# Side-chain chemistry of a minibinder against an ABM domain-containing protein

The site on this ABM domain-containing protein from Lactobacillaceae posed a mixed chemical problem. Nonpolar side chains from its helices and strands lay beside charged and polar ones, so a binder had to cover the former without leaving the latter cut off from water and unpaired. All structures and binding outcomes here came from computed models of the interface, and none was measured.

Target sequence: MTQSTQSLTVVVRLQTTTDHLTAATKVLADLIKPTRANPDCDEFRVLQDTNNQLQFTLIEQWHSIDAVKKHGASDYMQTFMAQKTLLFPVSNSEIVTEYQPQ

Starting sequence of the 91-residue binder: SERERELALAIIGLMWVMGAVEKIAEMLRSGEMTPEQAAEALERAAKEFSEMMKEVREKYGDFEGVEETLEWLEELFGPKEEFVKELIEEQ

Predicted complex (target, then binder):
């Protein structure tokens, strides 16, 4: 664990179902204010696919891995995580690096 | 290294799933989840934990201490899952 202070960008892809869409959008909406209020979060965006309303993409920027760990320990994130597997049967996340042209 | 960062976040992700299982119990007790909702959420959380464990073993099993860490996480997860199953049955 050698780079816990390095900033990171996370892309999360979530897919809900027609039956769960209303609940899924409420749960995602409830994340926005608490996450953006976190001083270690530089960006938190919830995007919905224009052509597939069941597909969401989250763009997140955090100061460090430790910031991500603390975010996940919060009550609002644990509440989200408890419902995530039910409401979003398809999910994945990736850590990405901003492209730096040479 | 990049692989070390990926491993660290994967371990954090496994811990997040365990926290979600604990939260399912809290939401069931508070009435925020019905027993049926809690049972399905628990089943999916257990599946996610199992799949993540398998992926970490496959990708990072060569790292020193990883297998011991994963075995420890499995030993923590099992009792948590069983506790929540019992709580659901009591509702």
């Amino acid at each position: 664990m050698t780079q816990s202070t390095q900033s990171l960008t996370v892309v999360v892809r979530l897919q809900t179902t027609t039956d769960h869409l209303t609940a899924a959008t409420k749960v995602l909406a409830d994340l926005i204010k608490p996450t953006r209020a976190n001083p270690d979060c530089d960006e938190f965006r919830v995007l919905q696919d224009t052509n597939n309303q069941l597909q969401f993409t989250l763009i997140e920027q955090w100061h460090s891995i430790d910031a991500v760990k603390k975010h996940g320990a919060s009550d609002y994130m644990q509440t989200f995580m408890a419902q995530k597997t039910l409401l979003f049967p398809v999910s994945n996340s990736e850590i990405v690096t901003e492209y730096q042209p040479q | 290294s990049e692989r070390e960062r990926e491993l660290a976040l994967a371990i954090i992700g496994l811990m997040w799933v365990m926290g979600a299982v604990e939260k399912i119990a809290e939401m069931l007790r508070s009435g925020e989840m019905t027993p049926e909702q809690a049972a399905e959420a628990l089943e999916r959380a257990a599946k996610e934990f199992s799949e993540m464990m398998k992926e970490v073993r496959e990708k990072y099993g060569d790292f020193e201490g990883v297998e011991e860490t994963l075995e420890w996480l499995e030993e923590l997860f099992g009792p948590k899952e069983e506790f929540v199953k019992e709580l659901i049955e009591e509702q």

## Trial 1: position 9

Introducing L to F at position 9 was predicted to raise binding greatly over the starting design. In the binder's first helix, leucine had rested against target L8, I65 and I95. Phenylalanine left L8, kept the other two and reached target V10, V68, S93 and E94. The larger ring probably filled this mostly nonpolar space between helix and strands better. This became the best design so far.

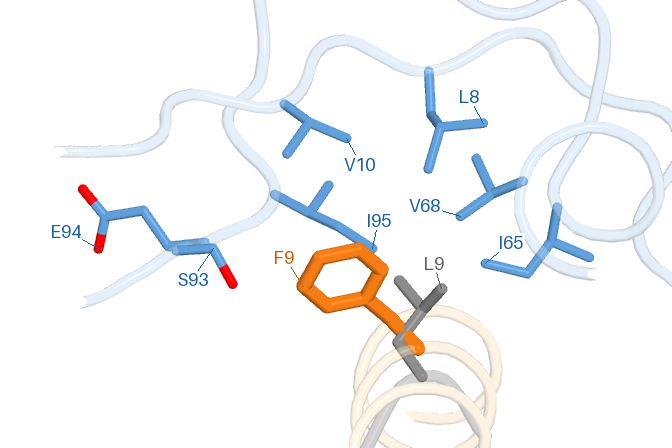
L to F at position 9, with the old side chain gray, the new one orange, and target residues including V10, I65, V68 and I95 blue. In every panel, a dashed line is a polar contact in that particular model; the description keeps to bonds found in a majority of the models.

## Trial 2: positions 7 and 9

L to V at position 7 with F to M at position 9 was expected to lower affinity relative to the best design so far. Binder position 7 made no lasting contact in either form. Methionine regained target L8 but lost V10, S93 and E94, suggesting that a flexible chain could not replace the ring. Neither mutation was kept.

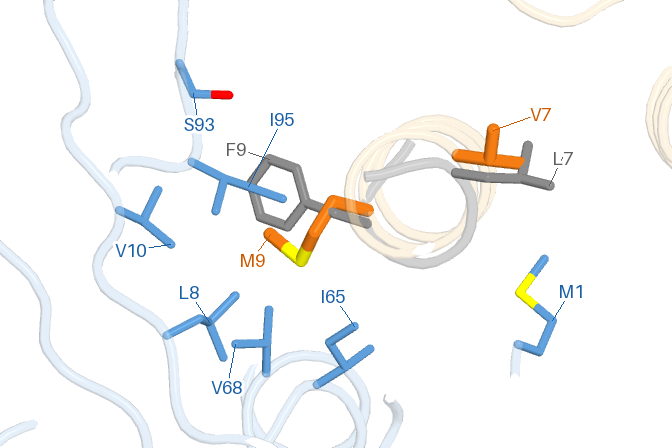
F to M at position 9 and L to V at position 7, with target L8, V10, S93 and I95.

## Trial 3: positions 24 and 40

When I to Y at position 24 and E to Y at position 40 were introduced, modelled binding weakened, and both were discarded. Binder Y24 stayed against target A82 and added a hydrogen bond to T85, while binder Y40 still met target L86. However, binder W16, M27 and M33 lost target H71, Q83 and A82, respectively, so the added bulk may have disturbed the surrounding fit.

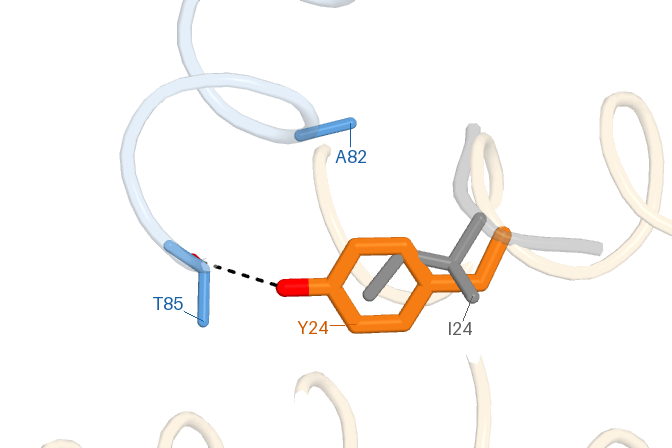
I to Y at position 24, with target A82 and T85.

## Trial 4: positions 6 and 23

Introducing E to G at position 6 and K to A at position 23 was predicted to lower binding sharply. Binder K23 had formed a salt bridge with target D75 and lain along Q78, T79 and A82, whereas alanine reached only A82. That loss was a plausible cause, although glycine at position 6, which only grazed target I95, could also have destabilized the first helix. The pair was dropped.

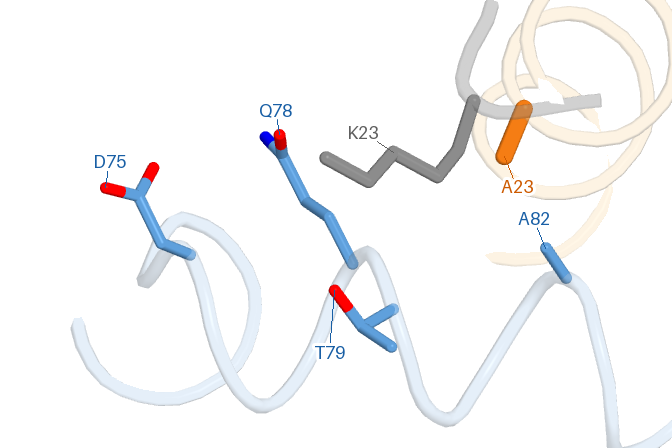
K to A at position 23, with target D75, Q78, T79 and A82.

## Trial 5: positions 41 and 44

A to D at position 41 with R to A at position 44 was expected to raise affinity, and both were carried forward. In the binder's second helix, position 41 lost a backbone hydrogen bond to target T85 but stayed against L86. Binder A44 gave up arginine's hydrogen bonds to the backbone of target T85, F88 and P89, and rested on T85 and L86. Binder M27 and E48 gained packing against target T79 and T85, respectively. The helices may have settled together more snugly, but neither mutation could be credited alone.

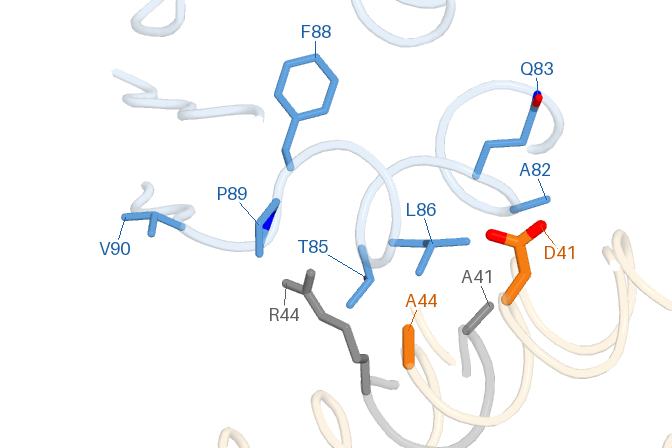
R to A at position 44 and A to D at position 41, with target T85, L86, F88 and P89.

## Trial 6: positions 1 and 6

When S to G at position 1 and E to A at position 6 were introduced, computed binding weakened greatly, so neither was retained. Binder G1 only brushed target Q3, position 6 remained at the fringe of target I95, and binder R5 gained a hydrogen bond to the backbone of target Q6. These contacts did not explain the loss.

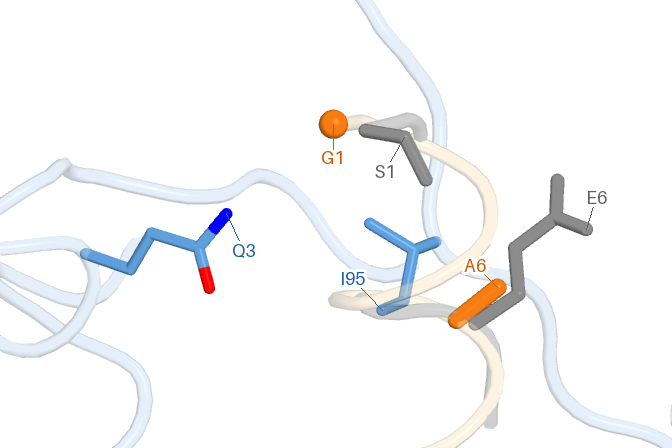
E to A at position 6 and S to G at position 1, with target Q3 and I95.

## Trial 7: position 5

Introducing R to S at position 5 was predicted to lower binding. Near the start of the binder's first helix, arginine had lain against target Q6 and hydrogen-bonded to the backbone of S7. Serine, apparently too short for either contact, only skimmed target I95. Arginine was retained.

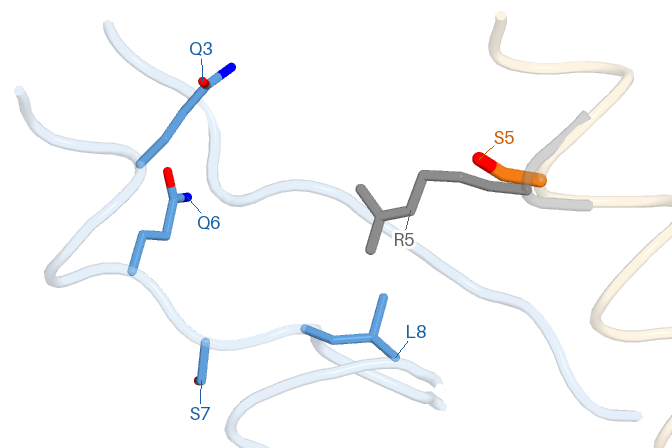
R to S at position 5, with target Q3, Q6, S7 and L8.

## Trial 8: positions 5 and 48

R to Y at position 5 with E to R at position 48 was expected to lower affinity. Binder Y5 exchanged target Q6 and S7 for nonpolar contacts with I65 and I95. Binder R48 still touched target T85 but lost the hydrogen bond to it and the salt bridge with target K84, whose charge it now shared. The new packing seemingly failed to offset these polar losses, and the pair was set aside.

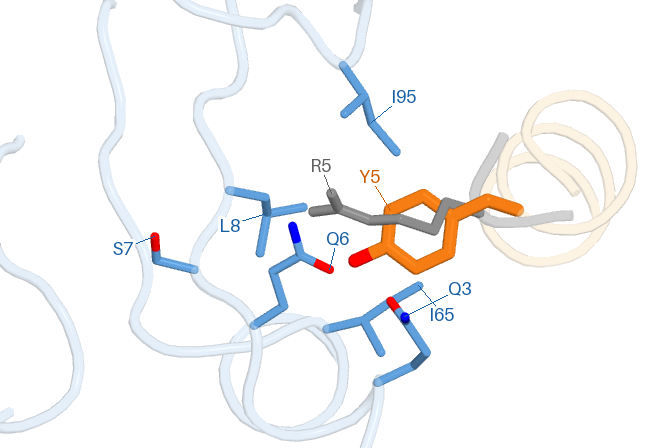
R to Y at position 5, with target Q6, S7, I65 and I95.

## Trial 9: positions 23 and 48

When K to V at position 23 and E to Q at position 48 were introduced, predicted binding weakened greatly. The variant could not be placed reliably on the target and was discarded. Its neutral side chains could not supply the salt bridges to target D75 and K84, a likely reason for the loss.

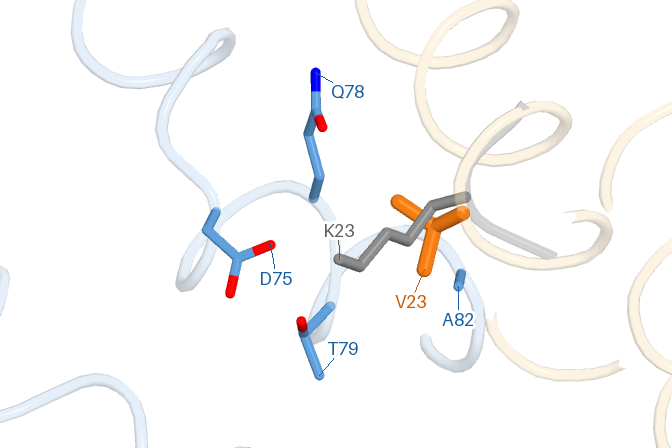
K to V at position 23, overlaid on the earlier design's pose, with target D75, Q78, T79 and A82.

## Trial 10: positions 9 and 15

Introducing F to I at position 9 and M to K at position 15 was predicted to lower binding, and neither was kept. Binder I9 met target L8 and I95 but missed V10 and S93, which again pointed to the value of the ring's reach. Binder K15 lost methionine's marginal contact with target K69, a residue whose positive charge would not favor another lysine.

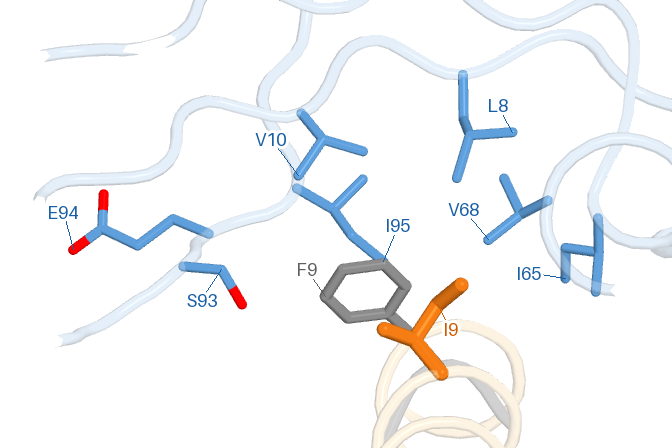
F to I at position 9, with target L8, V10, S93 and I95.

## Trial 11: positions 9 and 24

F to M at position 9 with I to W at position 24 was expected to lower affinity severely. No dependable bound arrangement emerged, and the pair was dropped. Methionine had accompanied a milder loss in trial 2, so tryptophan may have added crowding where binder I24 had met target A82.

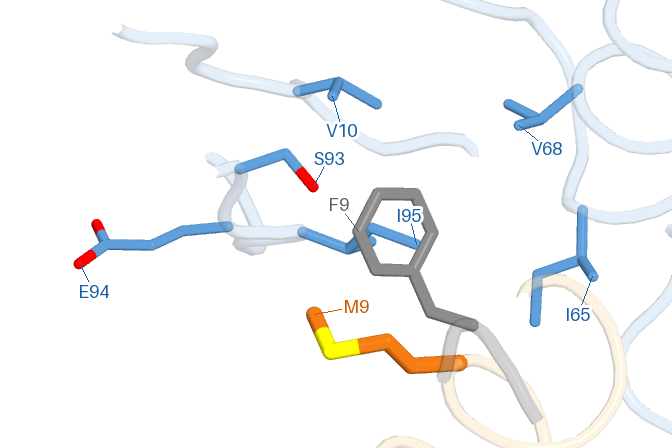
F to M at position 9, with target V10, I65, V68, S93 and I95.

## Trial 12: positions 6 and 9

When E to K at position 6 and F to H at position 9 were introduced, modelled binding weakened. Binder position 6 remained peripheral. Binder H9 kept target S93 and I95 and hydrogen-bonded to S93, but lost V10. A polar ring may have suited this patch less well, though the charge reversal could also have contributed. Neither mutation was adopted.

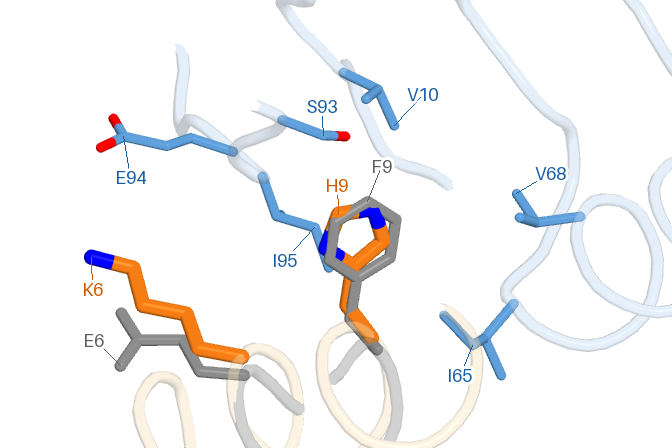
F to H at position 9 and E to K at position 6, with target V10, S93 and I95.

## Trial 13: positions 23 and 40

Introducing K to L at position 23 and E to Q at position 40 was predicted to lower binding greatly. The variant's placement was uncertain, and it was discarded. Binder E40 had scarcely met target L86, so the likelier cause was leucine's inability to pair with the negative charge of target D75.

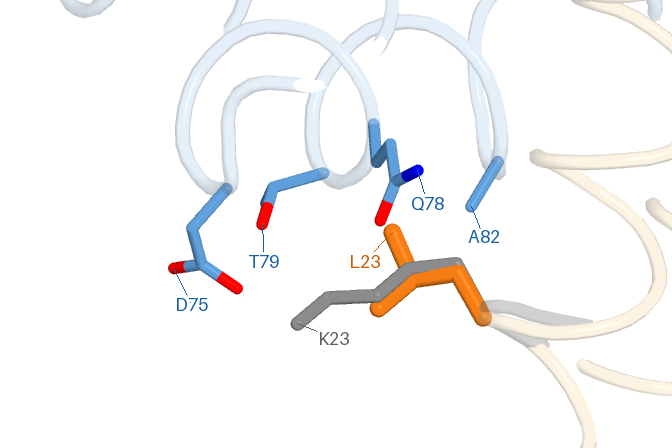
K to L at position 23, overlaid on the earlier design's pose, with target D75, Q78, T79 and A82.

## Trial 14: position 13

G to K at position 13 was expected to leave affinity essentially intact. Where glycine had made no stable contact, lysine hydrogen-bonded to both the backbone and side chain of target S93. Meanwhile, binder W16 lost target H71 and M81, perhaps cancelling the benefit. The mutation was not carried forward.

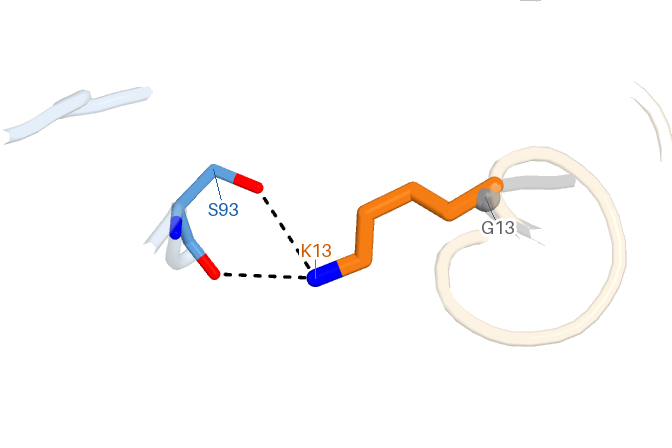
G to K at position 13, with target S93.

## Trial 15: positions 16 and 20

When W to M at position 16 and A to G at position 20 were introduced, predicted binding improved, giving a new best design so far. Binder M16 kept target G72 and M81 but released V68, H71 and M77. Binder G20 only brushed target Q78, M81 and A82, where alanine had pressed against M81. Elsewhere, binder F9 gained target V68, and binder M33 and D41 gained target Q83, although binder M27 lost target T79. Less bulk midway along the first helix may have let other regions seat better, but the two mutations were not tested separately.

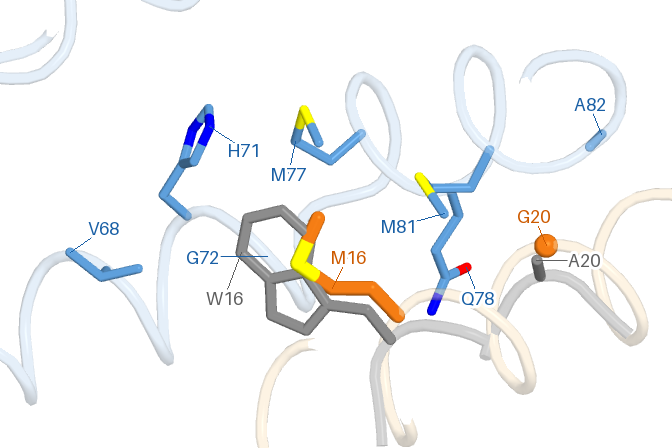
W to M at position 16 and A to G at position 20, with target V68, H71, G72, M77 and M81.

## Trial 16: position 41

Introducing D to Y at position 41 was predicted to leave binding about the same, and aspartate was retained. Both side chains lay against target Q83 and L86, suggesting that the charge was not essential. Binder A45 gained a backbone hydrogen bond to target T85, while binder K23 and M33 lost target T79 and Q83, respectively.

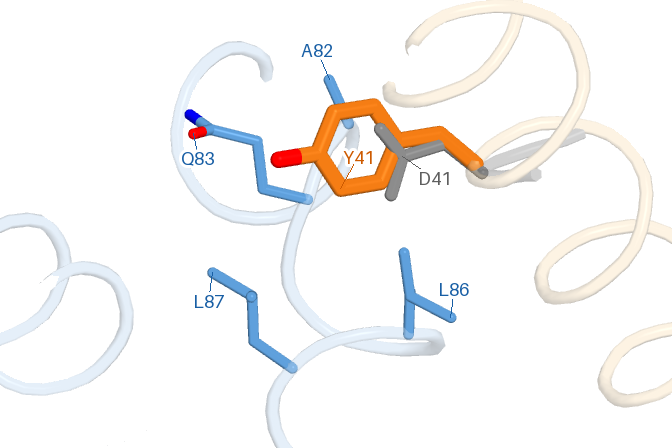
D to Y at position 41, with target A82, Q83, L86 and L87.

## The final design and what the target favored

The best design overall came from trial 15 and carried L to F at position 9, W to M at position 16, A to G at position 20, A to D at position 41 and R to A at position 44. It was predicted to bind far better than the starting design, and its interface was modelled with confidence.

Final sequence: SERERELAFAIIGLMMVMGGVEKIAEMLRSGEMTPEQAAEDLEAAAKEFSEMMKEVREKYGDFEGVEETLEWLEELFGPKEEFVKELIEEQ

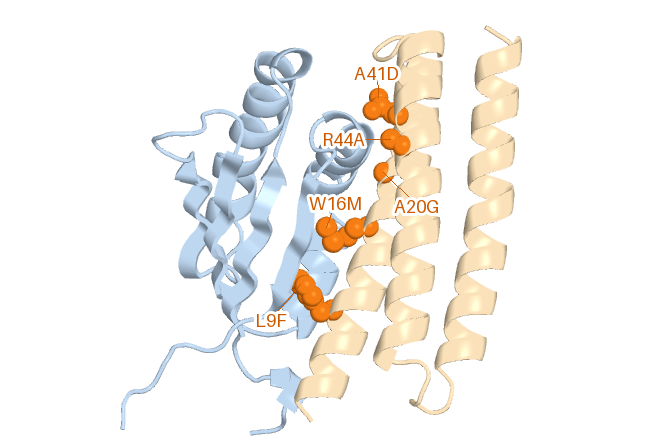
The whole final complex, with the target pale blue, the binder pale orange and the side chains that differ from the start as orange spheres.

The predictions most clearly favored a nonpolar aromatic ring at binder position 9, among target V10, I65, V68 and I95. They also favored long, charged side chains with polar partners: binder R5 at target Q6 and S7, binder K23 at target D75, and binder E48 at target K84. Every variant lacking K23 fared far worse, although positions 23 and 48 were changed only in double mutants.

Smaller residues were favored as a pair at binder positions 16 and 20, facing target M81. Alanine at position 44 was favored together with aspartate at position 41, where tyrosine served about as well. The predictions argued against aliphatic or polar replacements for binder F9 and against breaking either salt bridge. On less direct evidence, they also disfavored large aromatics at position 24 and replacement of binder E6. An added hydrogen bond generally brought no predicted gain when packing was lost elsewhere.